Side-chain replacements in a nanobody modelled against a Caldisphaera DUF4911 protein

The target was a DUF4911 domain-containing protein from Caldisphaera, and the sequence used may represent just one domain of it.

Target sequence: MQHKKLYRIYFTEFNDENFENIVKILKDKYNSQVNVIKSNVIDEFRAIELYLDSDSYLGEIKNLITSLTSSQYVRVDFIDTTR

The site spanned strands and adjoining loops. The target's strands offered aromatic residues (Tyr10, Phe45, Tyr73), aliphatic ones (Ile37, Ile79) and basic ones (Arg8, Arg75), while its loops supplied Phe14, Ser39, Val41, Ile42, Glu44 and Gln72. The binder was a 126-residue nanobody, numbered sequentially along its chain, as was the target.

Starting nanobody: QVQLQESGGGLVQAGGSLRLSCAASGNTSNILPMGWYRQAPGKERELVASIQLNGKADYADSVKGRFTISRDNAKNTVYLQMNSLKPEDTAVYYCAAYVVLFGPSPSVPYREYVYWGQGTQVTVSS

Predicted starting complex, target first:
């Protein structure tokens, strides 16, 4: 019953320190487990998994990430794991 | 699927210039970095220049100051301006596009793939 709604957050970020700050901001804001998936091919491509308790976060997550990176590429997917 | 078409190769005298172009077509919305590689006979394929989606470029030491990579994201096209060409620049030049392929699966979030062009010959005569 805890956080069962999976969000996958994808963006380009060229600075590792800024990426680490973004991860910290997500952990603090959502008080949730944040999982980082590291790309071995495209260093600037960042992937984060975040579990939350509802399906209402897509827009706010996308806006937040867009504000924290200068990225021209931000994508947020919602995956319903309860199927 | 992404298709890459190079153009602009040819024969040129040392000190001359060429401009290579590479147009991407197909499912281009998830192309991130693009680049140029080259392979001379008997040698391994090597990175010449790469350019990130935001326009930031990186170059092999052997071409810095002589080659310039650029991209037009609206046309999904990457360019390589090659100046002050040397015989050692003789090679087949390949365009590369790095893409992310998303799957709607809890177990496999995405895959990375590199698409290659067919190559264009650059020959620099002494």
């Amino acid at each position: 019953m805890q956080h069962k709604k999976l969000y996958r957050i994808y963006f380009t970020e060229f600075n590792d320190e800024n990426f680490e700050n973004i991860v910290k901001i997500l952990k603090d804001k959502y008080n949730s487990q944040v999982n980082v998936i590291k790309s071995n091919v495209i260093d600037e491509f960042r992937a984060i998994e975040l579990y939350l308790d509802s399906d209402s976060y897509l827009g706010e997550i996308k806006n937040l990430i867009t504000s924290l990176t200068s990225s021209q590429y931000v994508r947020v997917d919602f995956i319903d794991t309860t199927r | 699927q992404v298709q890459l078409q190079e153009s602009g190769g040819g024969l040129v005298q040392a000190g001359g210039s060429l401009r290579l172009s590479c147009a991407a077509s197909g499912n281009t919305s998830n192309i991130l970095p693009m680049g140029w590689y080259r392979q001379a006979p008997g040698k391994e394929r090597e990175l010449v220049a790469s350019i990130q989606l935001n326009g930031k470029a990186d170059y092999a030491d052997s071409v810095k100051g002589r080659f310039t990579i650029s991209r037009d994201n609206a046309k999904n096209t990457v360019y390589l301006q090659m100046n002050s060409l040397k015989p050692e620049d003789t090679a087949v030049y390949y365009c590369a596009a790095y893409v992310v392929l998303f799957g709607p699966s809890p177990s496999v979030p995405y895959r990375e793939y590199v698409y290659w062009g067919q190559g264009t010959q650059v020959t620099v005569s002494s």

Every structure and binding outcome here was computed, and none was measured. Each trial made one or more replacements in the nanobody and was compared with the running best, initially the starting design.

Trial 1, p.Val108Gly in CDR3, was predicted to be neutral. The valine had only grazed target Arg8, and glycine made no lasting contact. Elsewhere, binder Glu112 gained hydrogen bonds to the target backbone from Asn40 to Ile42, while binder Ser105 and Pro106 lost their backbone hydrogen bonds to target Arg8 and binder Gln52 left target Glu44. These shifts may have cancelled out. Valine was retained.

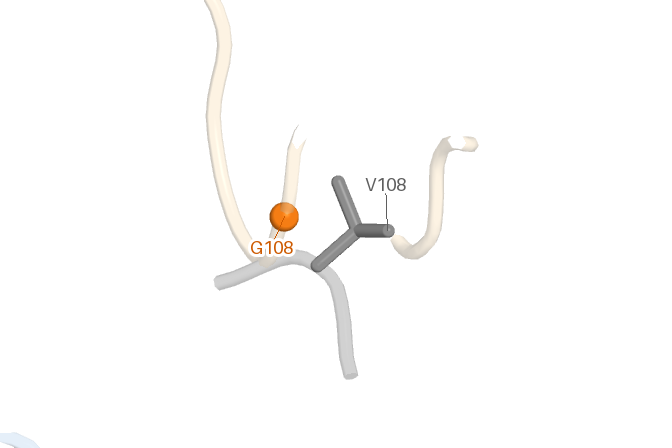
The p.Val108Gly site has no target residue close enough to draw; in the close-ups, old side chains are gray, new ones orange and target residues blue. In every panel, a dashed line is a polar contact in that particular model; the discussion ignores those that don't recur across predictions.

In trial 2, p.Leu32Gly in CDR1 scored far below the running best. The leucine had rested against target Thr12, Ile42, Phe45 and Tyr73, a largely hydrophobic patch. The glycine variant could not be placed on the target with confidence. Removing the side chain probably left that patch unfilled and may also have loosened the loop.

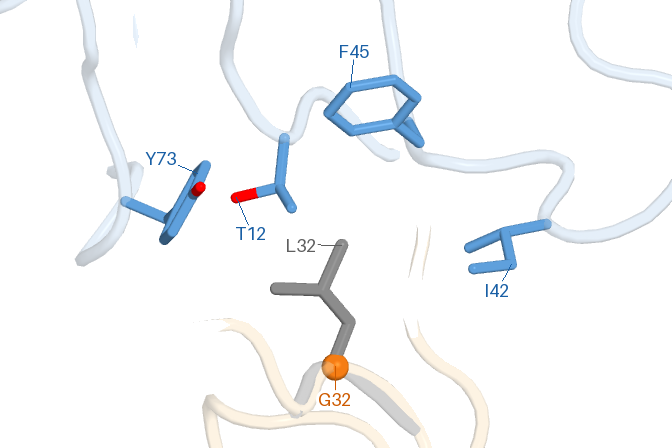
The p.Leu32Gly variant is laid onto the earlier design's pose beside target Thr12, Ile42, Phe45 and Tyr73.

Trial 3 introduced p.Tyr110Glu in CDR3 and was predicted to be strongly deleterious. The tyrosine had lain against target Tyr10, Ile37 and Phe45, and no reliable pose emerged without it. A carboxylate is costly to bury and lacks a ring's broad face, which plausibly made it a poor partner for these residues.

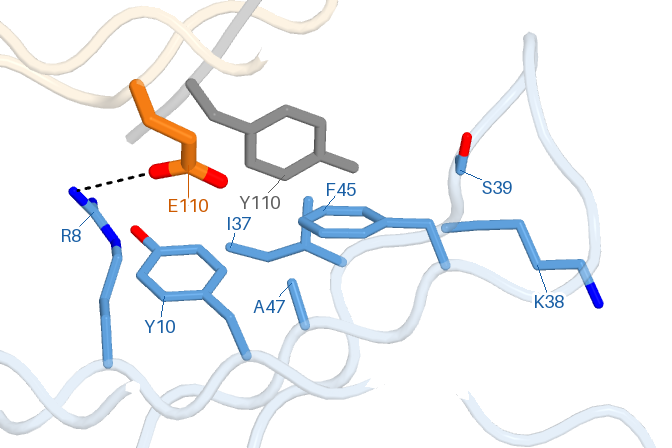
The p.Tyr110Glu replacement is shown with target residues including Tyr10, Ile37 and Phe45.

With p.Asn30Glu in CDR1, trial 4 was inferior by the score. The asparagine had formed a hydrogen bond with target Tyr73, whereas the variant's placement was uncertain. Glutamate is longer, charged and unable to donate a hydrogen bond, and any of these differences could have disturbed the pairing.

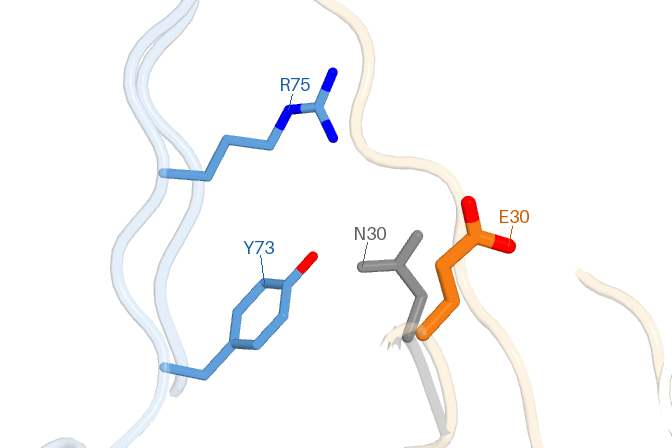
The p.Asn30Glu variant is overlaid on the earlier design's pose near target Tyr73 and Arg75.

Trial 5 combined p.Asn54Asp in CDR2 with p.Glu112Asp in CDR3 and scored below the running best. Binder Asn54 had touched target Phe14, and binder Glu112 had hydrogen bonded to target Ser39 while lying against Val41. The variant gave no dependable pose. A charge beside the phenylalanine or a shorter reach at position 112 might have been responsible, but the two effects could not be separated.

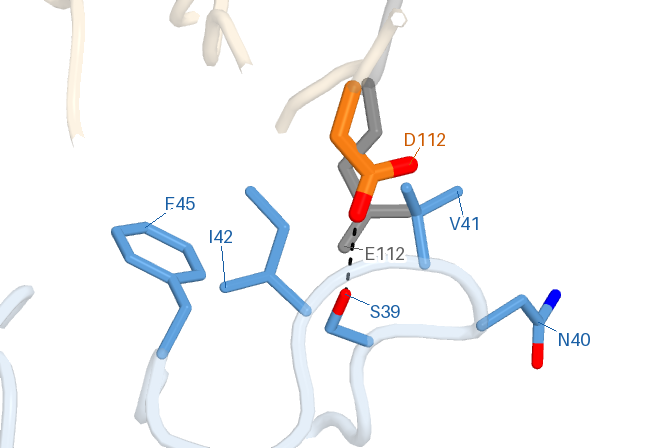
The p.Glu112Asp replacement is shown with target Ser39, Asn40, Val41, Ile42 and Phe45.

The p.Pro33Ala replacement in CDR1, trial 6, was predicted to be deleterious. The proline had sat against target Ile42, and the alanine variant had no well-defined placement. Proline offers a nonpolar ring and restrains the backbone, so it may have both covered the isoleucine and positioned neighbouring binder Leu32.

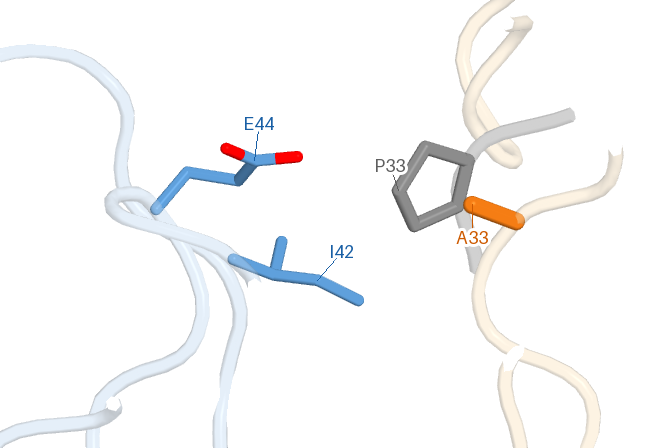
The p.Pro33Ala replacement is shown beside target Ile42 and Glu44.

Trial 7, p.Pro106Asp in CDR3, scored about level with the running best. Aspartate preserved the backbone hydrogen bond to target Arg8 but gave up the proline's contact with target Ile79. Meanwhile, binder Glu112 came against target Ile42 and hydrogen bonded to its backbone. A main-chain bond can survive a change of side chain, which may explain the tolerance. The replacement was not carried forward.

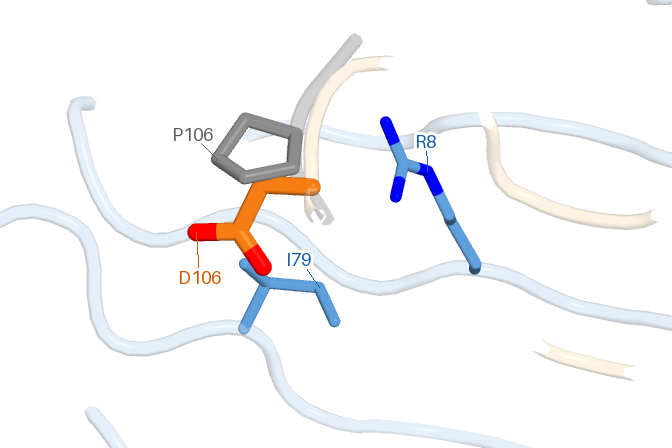
The p.Pro106Asp replacement is shown with target Arg8 and Ile79.

In trial 8, p.Gln52Arg in CDR2 was predicted to be beneficial. Like glutamine, arginine lay against target Phe14 and Glu44, but it also formed a salt bridge with Glu44. Adding a complementary charge while preserving the packing was the likely source of the gain. This variant became the running best.

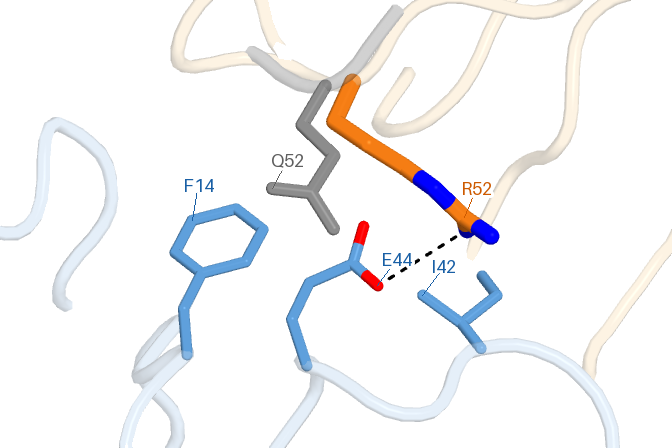
The p.Gln52Arg replacement is shown with target Phe14, Ile42 and Glu44.

Trial 9 tested p.Tyr110Arg, which scored below the new running best. Arginine kept the contact with target Tyr10 but not those with Ile37 and Phe45. Binder Ser105 and Pro109 lost their backbone hydrogen bonds to target Arg8 and Tyr10, respectively, and Pro109 left target Ile37, although binder Pro106 reached target Asp77. With both charges disfavoured here, the tyrosine ring appeared to cover a hydrophobic surface and help seat the surrounding loop.

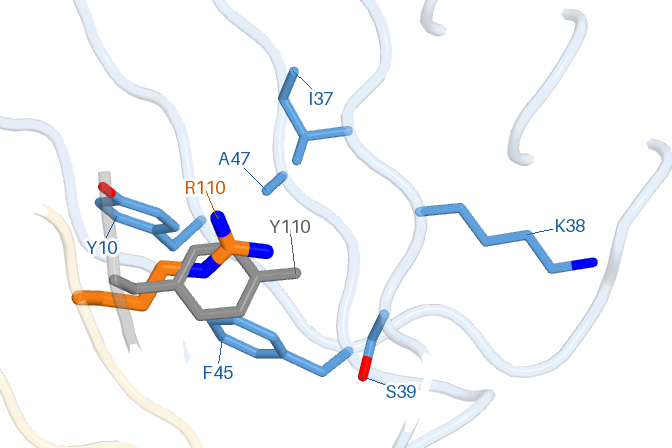
The p.Tyr110Arg replacement is shown with target residues including Tyr10, Ile37, Phe45 and Ala47.

Trial 10 paired p.Asn54Val in CDR2 with p.Gly103Glu in CDR3, and together they were predicted to be neutral. Valine maintained the contact with target Phe14, which binder Lys56 now also touched. Glycine had only skirted target Arg8, and glutamate merely brushed Arg8 and Ile79, without a salt bridge. The interface seemed little altered, and neither replacement was kept.

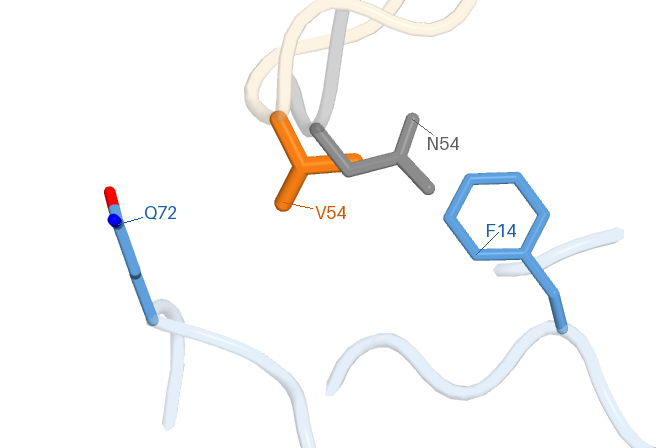
The p.Asn54Val replacement is shown beside target Phe14 and Gln72.

Trial 11, p.Asn54Trp, was inferior by the score. Whereas asparagine had contacted target Phe14, tryptophan lay against target Gln72 and Tyr73. The bulky indole may not have fitted where asparagine and valine had, and its new contacts apparently did not compensate.

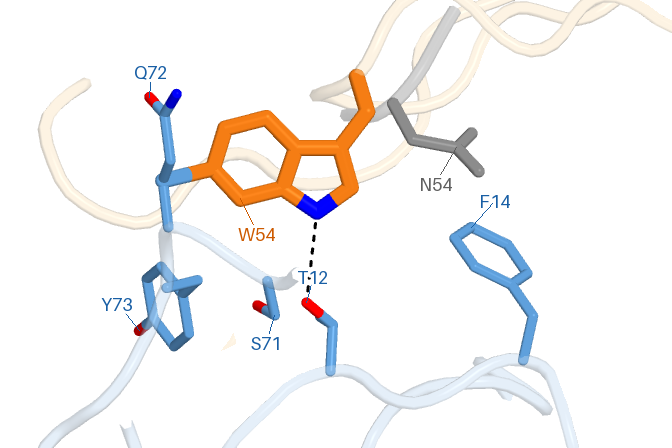
The p.Asn54Trp replacement is shown with target residues including Phe14, Gln72 and Tyr73.

Trial 12 brought together p.Pro104Asn and p.Glu112Phe, both in CDR3, and scored above the running best. Position 104 only grazed target Ile79 before and after, and binder Pro106 lost its contact with that residue. At position 112, phenylalanine gave up glutamate's hydrogen bond to target Ser39 but lay across Ser39, Val41, Ile42 and Phe45. An aromatic ring suits such a mostly nonpolar surface, though neither replacement was tested alone and the gain belonged to the pair. Both joined Arg52 in the running best.

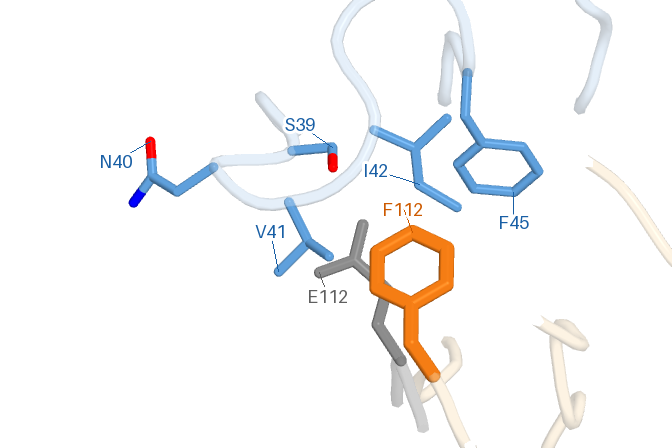
The p.Glu112Phe replacement is shown with target Ser39, Asn40, Val41, Ile42 and Phe45.

For trial 13, p.Leu53Ser in CDR2 was predicted to be deleterious. In the running best, leucine made only glancing contact with target Thr12, Gln72 and Tyr73, and serine just brushed target Phe14. Binder Leu32 lost target Tyr73, and the nanobody's framework Asn73 lost a hydrogen bond to target Gln72, while binder Tyr110 gained target Ala47. The leucine's own contacts explained little, but its bulk may have supported neighbouring interactions.

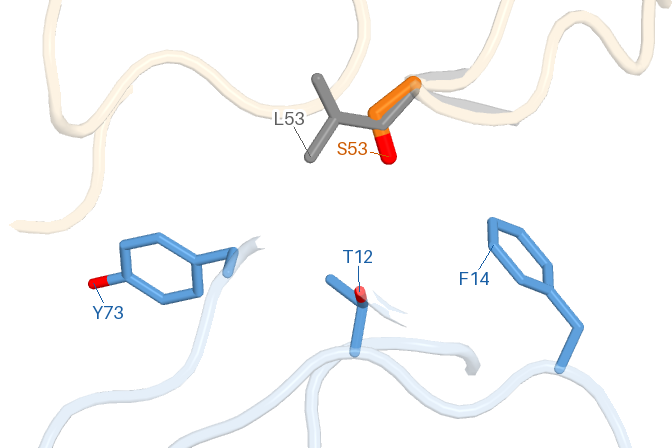
The p.Leu53Ser replacement is shown near target Thr12, Phe14 and Tyr73.

Trial 14 combined p.Arg52Ser and p.Leu53Ile in CDR2 and was roughly equivalent by the score. Serine still touched target Phe14 but lost target Glu44 and the salt bridge, while isoleucine settled more fully against target Gln72 and Tyr73 than leucine had. Binder Asn54 gained hydrogen bonds to target Thr12 and the Gln72 backbone, and binder Lys56 reached target Phe14, but binder Asn73 lost its bond to Gln72. The gains may have offset the losses, suggesting another way to seat CDR2. The running best was unchanged.

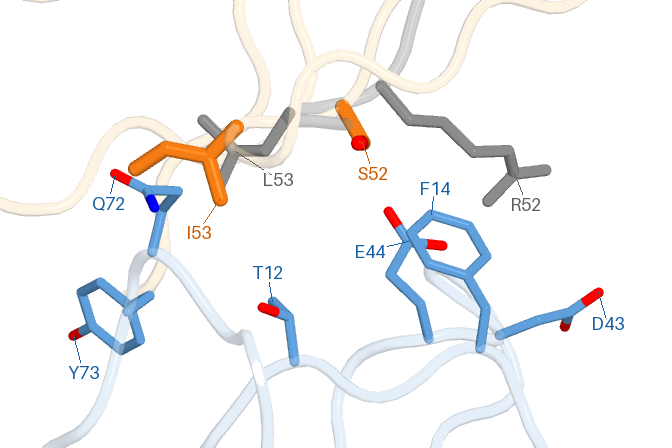
The p.Arg52Ser and p.Leu53Ile replacements are shown with target residues including Phe14, Glu44, Gln72 and Tyr73.

In trial 15, p.Phe102Leu in CDR3 was superior by the score. Phenylalanine had contacted target Tyr10, Phe45, Tyr73 and Arg75, and leucine retained only Tyr10 and Arg75. However, binder Ser29 and Leu53 gained backbone hydrogen bonds to target Arg75 and Gln72, respectively, and binder Pro106 returned to target Ile79. The smaller hydrophobic side chain may have let the loops settle more closely. It was carried into the running best.

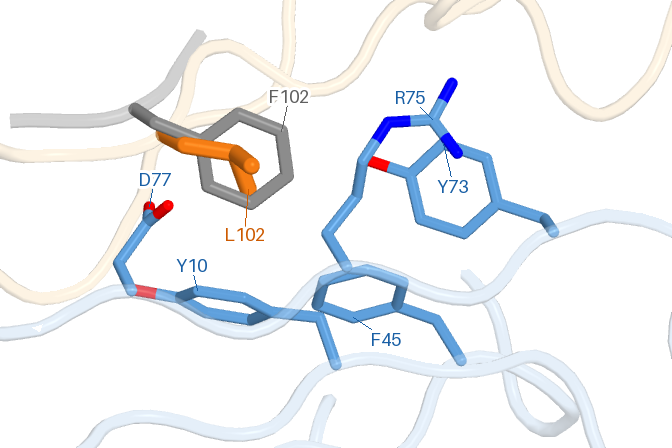
The p.Phe102Leu replacement is shown with target Tyr10, Phe45, Tyr73, Arg75 and Asp77.

Trial 16 made p.Leu32Ile in CDR1 and p.Tyr113Glu in CDR3, and scored far below the running best. Binder Leu32 had rested on target Ile42, Phe45 and Tyr73, while binder Tyr113 had no consistent target contact. The variant could not be confidently positioned. Isoleucine's branching near the backbone may have fitted poorly, or glutamate may have disturbed CDR3 from within, and the trial could not distinguish these possibilities.

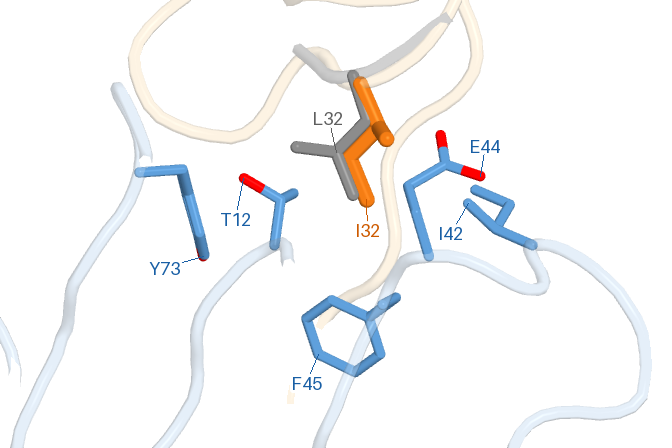
The p.Leu32Ile variant is laid onto the earlier design's pose near target Thr12, Ile42, Glu44, Phe45 and Tyr73.

The best design overall came from trial 15 and carried p.Gln52Arg, p.Phe102Leu, p.Pro104Asn and p.Glu112Phe. It scored far above the starting nanobody, and its predicted interface was moderately confident.

Final nanobody: QVQLQESGGGLVQAGGSLRLSCAASGNTSNILPMGWYRQAPGKERELVASIRLNGKADYADSVKGRFTISRDNAKNTVYLQMNSLKPEDTAVYYCAAYVVLLGNSPSVPYRFYVYWGQGTQVTVSS

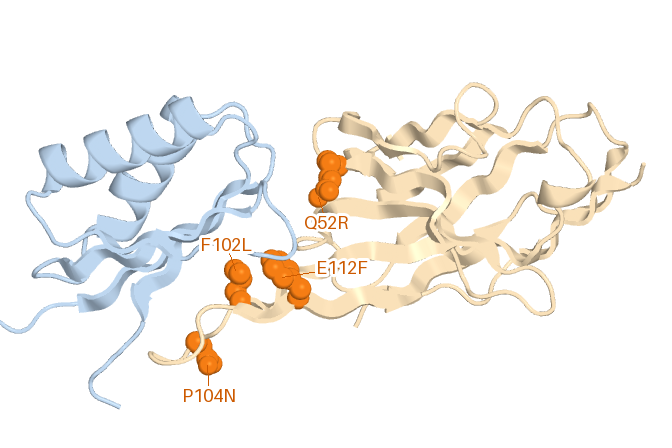
The whole final complex is shown with the target in pale blue, the binder in pale orange and the side chains that differ from the start as orange spheres.

Taken together, the predictions favoured hydrophobic coverage of target Tyr10, Ile37, Ile42, Phe45 and Tyr73, supplied chiefly by binder Leu32, Pro33 and aromatic Tyr110. Phe112 extended that coverage to target Val41, although its benefit was seen only alongside Asn104. At binder position 102, leucine was preferred to the larger phenylalanine. Around this core, the models favoured Asn30 against target Tyr73, Arg52 opposite target Glu44, an aliphatic residue at position 53 and a compact, uncharged one at position 54 beside target Phe14. The best design also retained CDR3 backbone hydrogen bonds to target Arg8 and Tyr10, while binder positions 106 and 108 tolerated the replacements tried. The predictions argued against either charge at binder position 110, glycine at 32, alanine at 33, glutamate at 30, serine at 53 and tryptophan at 54, and against the pairings of Asp54 with Asp112 and Ile32 with Glu113.